Side-chain changes in a minibinder against a Shewanella KfrA domain protein

The starting design is a 65-residue minibinder, two helices joined by a loop, modelled against a KfrA N-terminal DNA-binding domain-containing protein from Shewanella.

Target sequence: MTPIEQVLTAAKKIYNDGREPTLALIKTKLGNSIPMRELIQGLQQFKSMSEADKQAIPADLAPTSPSNNEQTNLSQAEQADRIVQLETALNELKAEFITLKSQFEELQHSQMKQERDTQCM

Starting design: NNMSLAEIRAILRPWFKEVAKRWERDADELGEEIMKAGMSWEEVAKVEEALFLREESLRIAEILQ

A model of the two together, with the target as the first chain:
């Protein structure tokens, strides 16, 4: 099964469960076996498909929609601004995560020392 | 610090769960934007890192339960 076929199958399963397929959900189902670029490409293909094509995703993949999706979108400047905003949010969240993880590691160290002192096993 | 280990665990666990939700939301939104704008290797790598850190945040929350 090709990486794209695996992504389409996972997306269809999520879609049939009544949820919107997202990169996070697909990665949770497929793990680290699929490169992120392939995850994004497969989800992009799934989203470009009609409802009938989505229902027809089986072992035999025959997408009927064009592979190229020129979407009616915001201008290139507006898209770039949104990408920068999201990247900035990720950087800020990463800084918060590092601080929290340091606190967790200190707690875990204290707890493991305490458990070692009171537990022989 | 006047807090017990149990109180600290109870505070940190929901924080890591919330951080995991923020990673998920921001990674999915960035992925949506690069699907529209075209993929660059830098943005793809940022999405991959964010989803990895989501998984790390959930793992830590499980340890703290």
């Amino acid at each position: 099964m090709t990486p794209i076929e695996q992504v389409l199958t996972a997306a269809k399963k999520i879609y049939n469960d009544g949820r919107e397929p997202t990169l996070a959900l697909i990665k949770t189902k497929l793990g680290n076996s699929i490169p992120m670029r392939e995850l994004i490409q497969g989800l992009q293909q799934f989203k470009s498909m009609s409802e009938a094509d989505k229902q027809a995703i089986p072992a035999d993949l025959a997408p009927t929609s064009p592979s190229n999706n020129e979407q009616t979108n915001l201008s290139q400047a507006e898209q770039a601004d949104r990408i920068v905003q999201l990247e900035t949010a990720l950087n800020e969240l990463k800084a918060e995560f590092i601080t929290l993880k340091s606190q967790f590691e200190e707690l875990q160290h204290s707890q493991m020392k305490q458990e070692r002192d009171t537990q022989c096993m | 610090n006047n807090m017990s280990l149990a109180e600290i665990r109870a505070i940190l666990r929901p924080w890591f769960k919330e951080v995991a939700k923020r990673w998920e939301r921001d990674a999915d939104e960035l992925g949506e934007e690069i699907m529209k704008a075209g993929m660059s290797w830098e943005e793809v790598a940022k999405v991959e890192e964010a989803l990895f850190l989501r998984e790390e945040s959930l793992r830590i929350a499980e340890i703290l339960q």

Both binder helices lie along a helical stretch of the target, covering a hydrophobic stripe that runs from Ile83 through Leu90 and Phe97 to Leu107. The binder's loop and the helical turns on either side also meet a second target surface, around Thr22, Leu23, Met36 and Arg37.

All structures and outcomes here are computed, not measured. Each variant is built from and compared with the best design so far, called the template.

1. How does L51S compare with the starting template? It is predicted to perform far worse and is dropped. Binder Leu51, on the second helix, nestles among target Leu23, Ala24, Lys27 and Met36. Serine is probably too small and polar to fill that space, although the variant cannot be placed reliably on the target, so its contacts are unknown.

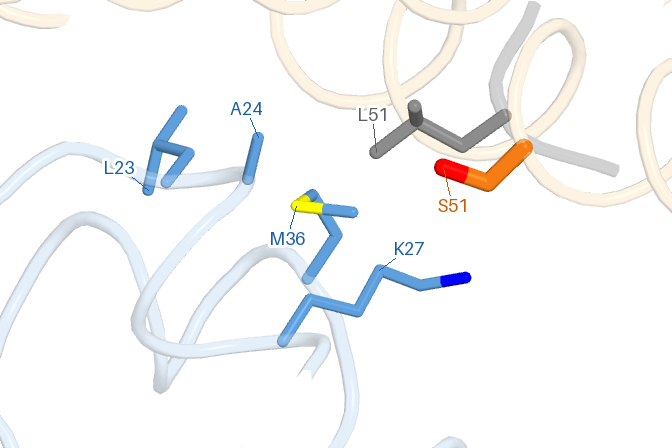
L51S beside target Leu23, Ala24, Lys27 and Met36, with the old side chain gray, the new one orange and target residues blue. Here and below, any dashes link polar atoms that lie close in one sampled model; the description keeps to bonds found in a majority of the models.

2. How does predicted binding shift, if at all, with W41D? It shifts upward, and this variant becomes the template. Early in the binder's second helix, Trp41 rests against target Arg37, whereas Asp41 forms a salt bridge with it. A complementary charge seems to suit the arginine better than a bulky ring, though other contacts move too, including a new hydrogen bond from binder Glu24 to target Thr22.

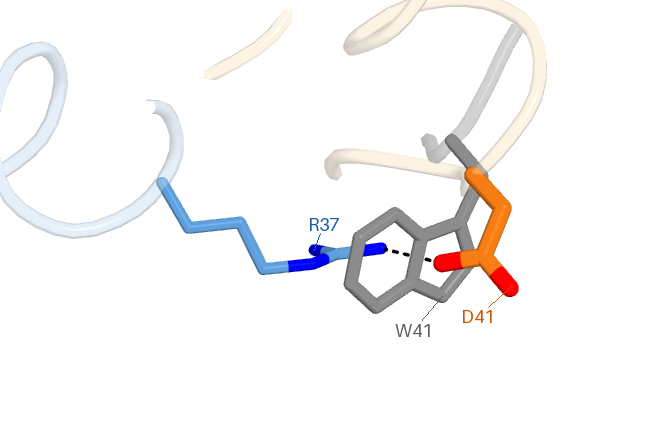
W41D beside target Arg37.

3. If D28M were made, would predicted binding suffer? Yes, it would, so Asp28 stays. This first-helix residue touches target Thr22 and Leu23 and hydrogen-bonds to the Leu23 backbone. Methionine lies against Leu23 and Ala24 without that bond, and binder Glu24 loses its hold on target Thr22 and Ala24. Hydrophobic contact apparently cannot replace these polar links.

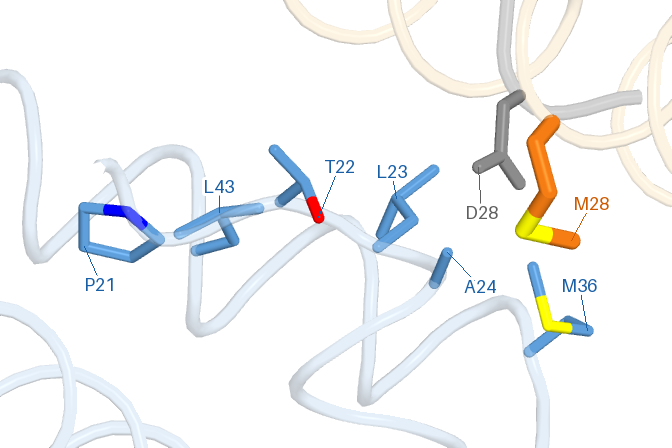
D28M with target residues including Thr22, Leu23 and Ala24.

4. What is the net effect of E24L+K46N? It is a net loss in predicted binding, and neither mutation is kept. On the binder's first helix, Leu24 still touches target Thr22 but gives up glutamate's hydrogen bond to it and the contact with target Ala24. On the second, Asn46 replaces lysine's salt bridge to target Glu87 with a hydrogen bond. Either change could be responsible.

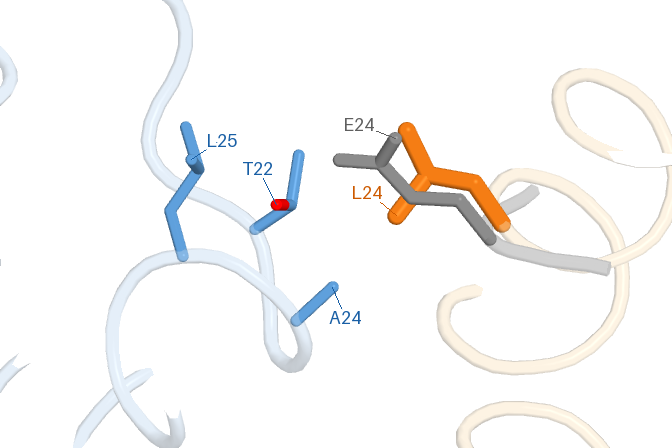
E24L beside target Thr22, Ala24 and Leu25.

5. If only variants that improve predicted binding are kept, does W23Y qualify? It qualifies and joins the template. Binder Trp23, on the first helix, lies against target Leu90, Leu93 and Lys94. Tyrosine keeps both leucine contacts and hydrogen-bonds to the Lys94 backbone. The likely advantage is a ring that still covers the hydrophobic stripe while its hydroxyl finds a polar partner.

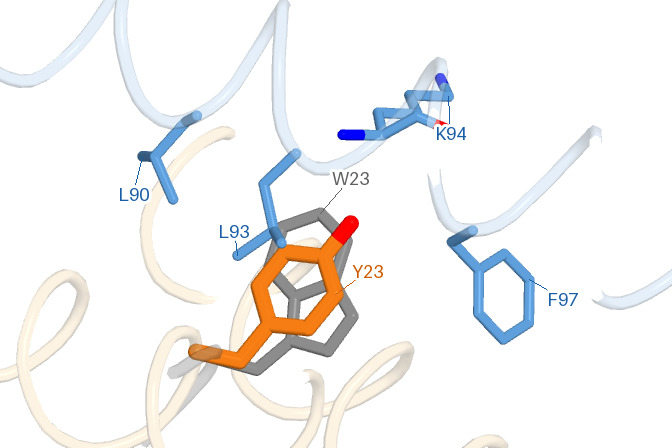
W23Y among target Leu90, Leu93, Lys94 and Phe97.

6. How does V44L measure up to the template? It is predicted to match it, so Val44 stays. Either side chain at this position on the binder's second helix contacts target Met36 and Arg37. There appears to be room for leucine's extra carbon, but it reaches no new partner.

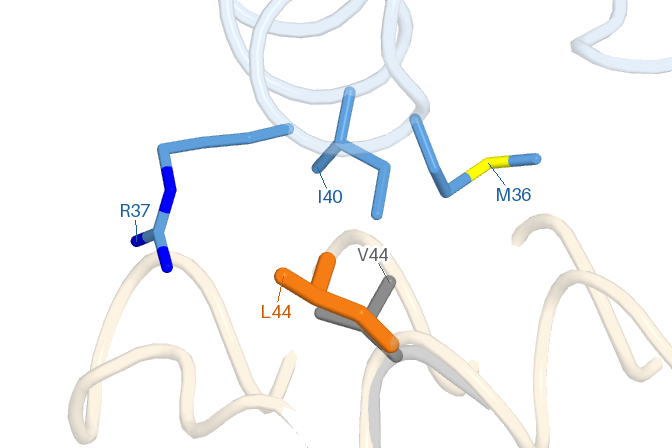
V44L near target Met36, Arg37 and Ile40.

7. Does D28V move modelled binding in either direction? It moves it downward, and the template is unchanged. Valine only grazes target Thr22, Leu23 and Ala24, and its side chain cannot make aspartate's hydrogen bond to the Leu23 backbone. As with methionine, binder Glu24 also loses its bond to target Thr22. Both results suggest that binder position 28 needs a good hydrogen-bond acceptor.

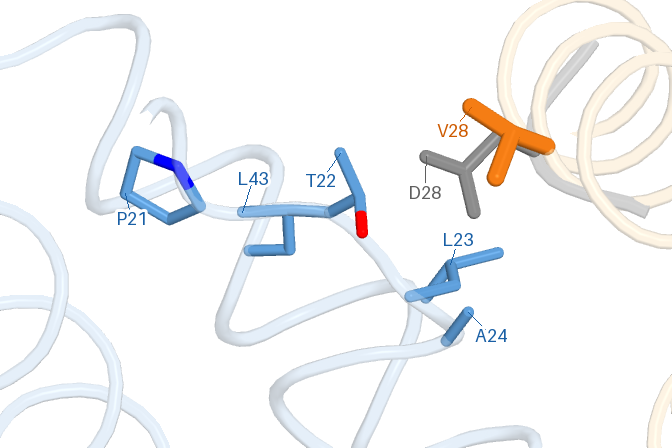
D28V with target residues including Thr22, Leu23 and Ala24.

8. Would S57I cost the design any predicted binding? Yes, and it is set aside. Ser57, on the binder's second helix, hardly reaches target Phe97, while isoleucine settles against the ring. However, binder Leu5, Leu12 and Phe16 lose their respective contacts with target Ser110, Gln103 and Lys101. The added bulk may improve one spot while nudging the neighbouring helix out of place.

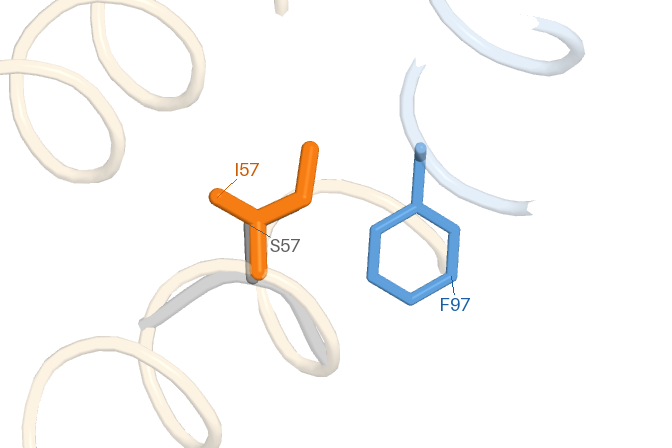
S57I beside target Phe97.

9. What does M39V do on balance? It brings a net loss in computed binding, so Met39 remains. From the binder's loop, methionine lies against target Arg37 and Ile40. Valine preserves the Arg37 contact and the hydrogen bond from the binder's backbone to that residue, but no longer reaches Ile40. A short, branched side chain seems unable to span this patch.

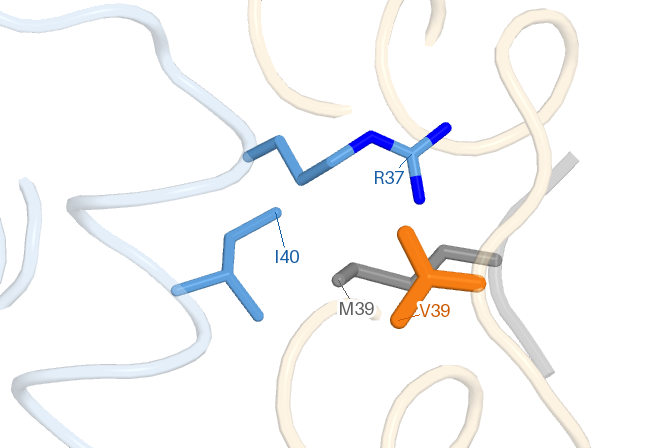
M39V beside target Arg37 and Ile40.

10. Does L64G make the cut as an improvement? It does not, as predicted binding goes down. Leu64, near the binder's C-terminus, leans on target Phe104, and glycine makes no lasting contact with the target. Losing that hydrophobic cover is a plausible cause, and glycine's flexibility may also loosen the end of the helix.

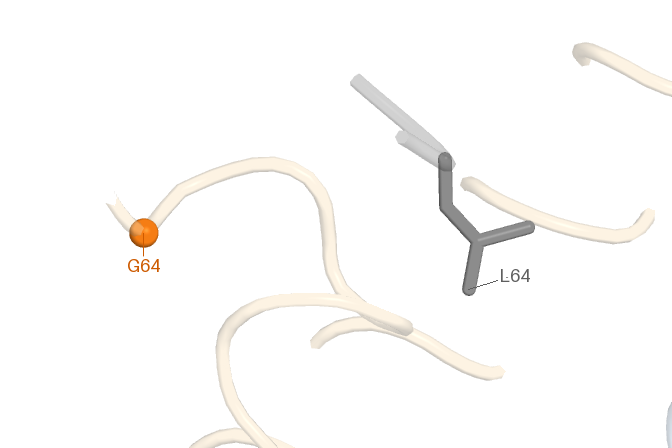
L64G with the old binder laid onto the new pose and no target residue close enough to be drawn.

11. How does M35S fare against the template? It is predicted to do about as well and is not adopted. Met35, late in the binder's first helix, contacts target Gln41 and Gln44, while serine keeps only Gln44. These partners are polar, so methionine's hydrophobic length may contribute little here.

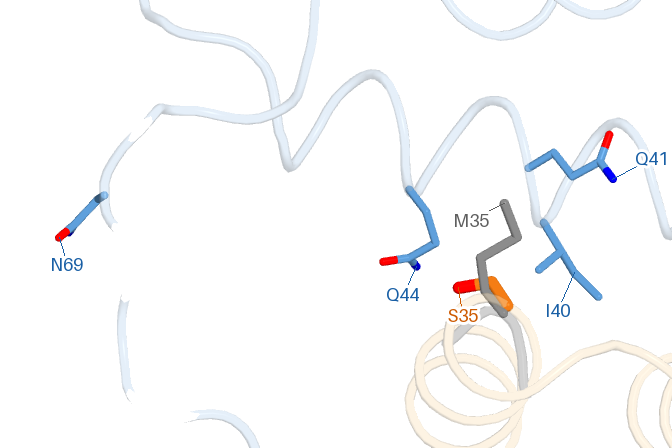
M35S with target residues including Ile40, Gln41 and Gln44.

12. Which way, if any, does predicted binding shift with L5F? It shifts upward, and Phe5 enters the template. Near the binder's N-terminus, leucine touches target Leu107, Ser110 and Gln111. Phenylalanine retains them all and extends to Gln114, a turn further along the target helix. The larger side chain probably helps by covering more surface at this end of the interface.

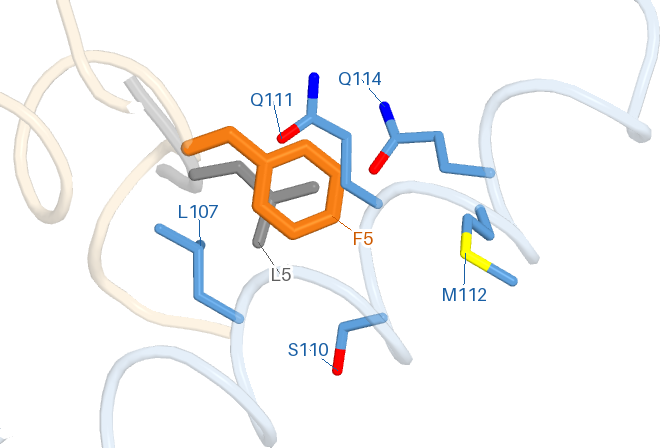
L5F with target residues including Leu107, Ser110, Gln111 and Gln114.

13. Would modelled binding suffer with F5R+D28E? No, it would hold steady, and the template keeps Phe5 and Asp28. Binder Arg5 reaches the same target residues as phenylalanine, now hydrogen-bonding to Ser110, Gln111 and Gln114. Binder Glu28 preserves the bond to the target's Leu23 backbone and adds a salt bridge to target Lys47. Both look like workable substitutes, but a gain from one could be masking a loss from the other.

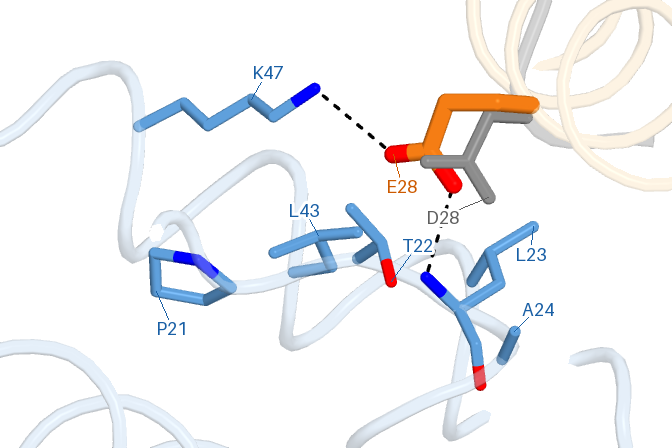
D28E with target residues including Thr22, Leu23 and Lys47.

14. What is the net effect of M35S now that the template carries Phe5? There is no net effect on predicted binding, and Met35 stays. Where methionine contacts target Gln41 and Gln44, serine this time only brushes Ile40 and Gln44. A similar outcome on two templates supports the idea that this binder side chain carries little of the interface.

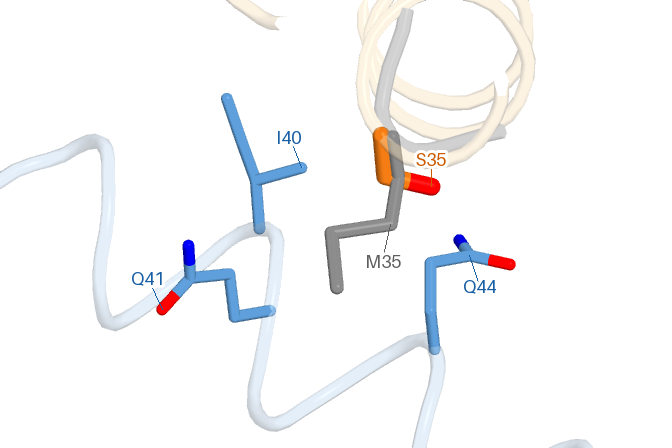
M35S near target Ile40, Gln41 and Gln44.

15. With stronger predicted binding as the requirement, does M39Q qualify? It does not, as predicted binding falls steeply. Glutamine keeps the hydrogen bond from the binder's loop backbone to target Arg37 but loses methionine's packing against Arg37, Ile40 and Gln41. Since glutamine has similar length and valine is hydrophobic, their losses together suggest that this position needs both reach and nonpolar character.

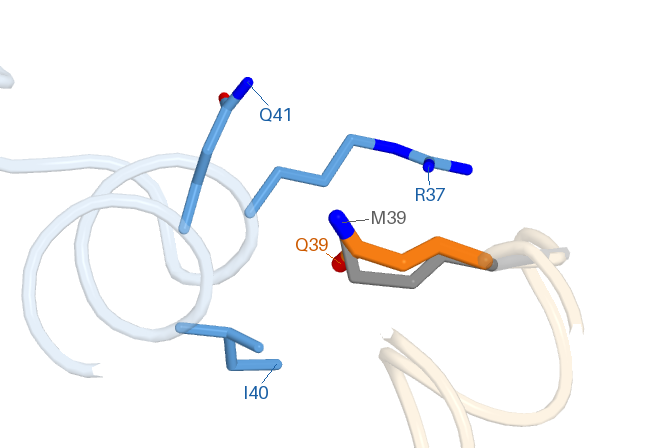
M39Q beside target Arg37, Ile40 and Gln41.

16. How does W15R+E33A compare with the template? It is predicted to outperform it, and both first-helix mutations are carried forward. Binder Arg15 rests on target Leu100, as tryptophan does. Binder Ala33 only skims target Arg82, Ile83 and Leu86, which glutamate contacts more fully. The contacts do not explain the gain, and neither mutation can be credited alone.

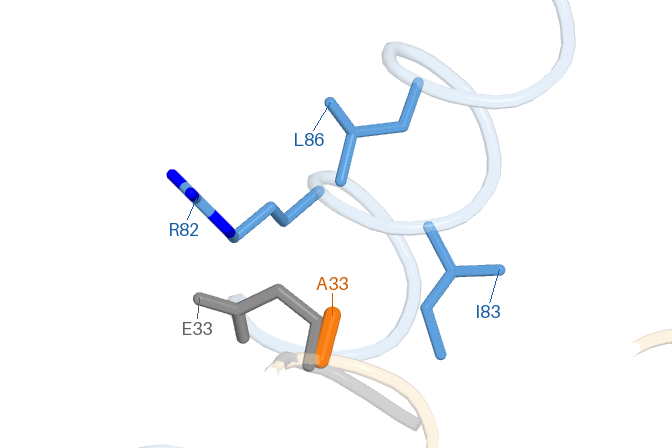
E33A near target Arg82, Ile83 and Leu86.

17. Is there any shift in computed binding with R9K? There is essentially none, so Arg9 stays. Early in the binder's first helix, arginine makes only glancing contact with target Leu107 and Gln111, while lysine sits more firmly against Leu107. Both are long and positively charged, which may make them interchangeable here.

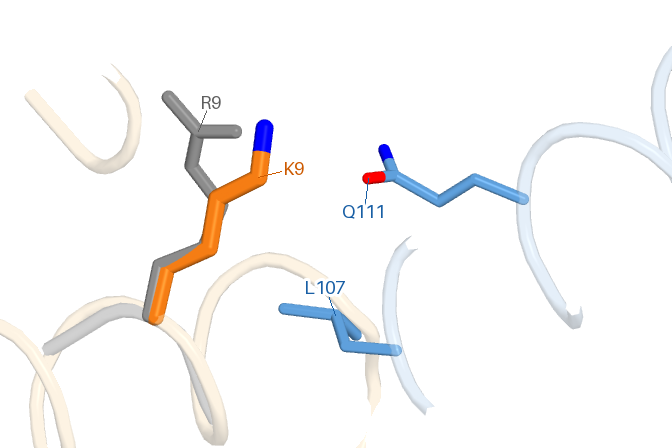
R9K near target Leu107 and Gln111.

18. If E43R were made, would predicted binding suffer? No, it would stay about level, and the template is unchanged. Glu43, on the binder's second helix, sits near the like charge of target Glu87. Arginine removes that pairing and touches target Ile83, but binder Lys46 loses its salt bridge to Glu87. The benefit and the cost may cancel.

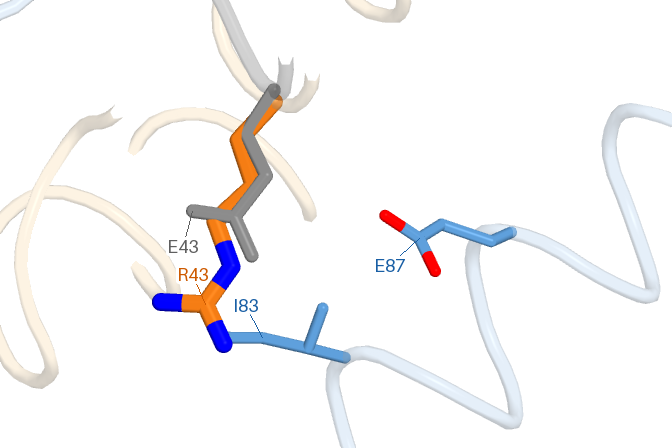
E43R beside target Ile83 and Glu87.

The best design overall is variant 16, which carries L5F+W15R+W23Y+E33A+W41D. It is predicted to bind far better than the starting design, and its interface is modelled with confidence.

Final design: NNMSFAEIRAILRPRFKEVAKRYERDADELGEAIMKAGMSDEEVAKVEEALFLREESLRIAEILQ

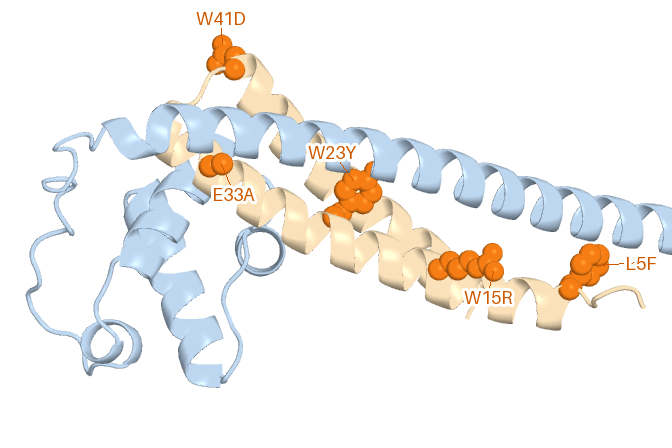
The whole final complex, with the target pale blue, the binder pale orange and side chains that differ from the start shown as orange spheres.

Along the target's stripe from Leu90 to Leu107, the predictions favor hydrophobic cover. On the binder, that means Leu64 against target Phe104, a ring that can also hydrogen-bond at position 23, and a side chain at position 5 large enough to reach target Gln114. Binder Phe16, Leu53 and Ile60 also cover the stripe, though no variant tests them. Binder Arg15 and Ala33 are favored as a pair, for reasons that remain unclear.

On the second target surface, the predictions favor binder Leu51 beside target Leu23 and Met36, and the long, nonpolar Met39 of the binder's loop across target Arg37 and Ile40. Around these, acidic binder residues appear to fit best: Asp41 for target Arg37, a carboxylate at position 28 for the target's Leu23 backbone and, less certainly, Glu24 for target Thr22.

Binder positions 9, 35, 43 and 44 tolerate the substitutions tried. The predictions argue against hydrophobic replacements at position 28, a short side chain at 39, isoleucine's bulk at 57 and glycine at 64, and most strongly against the polar replacements tried for Met39 and Leu51.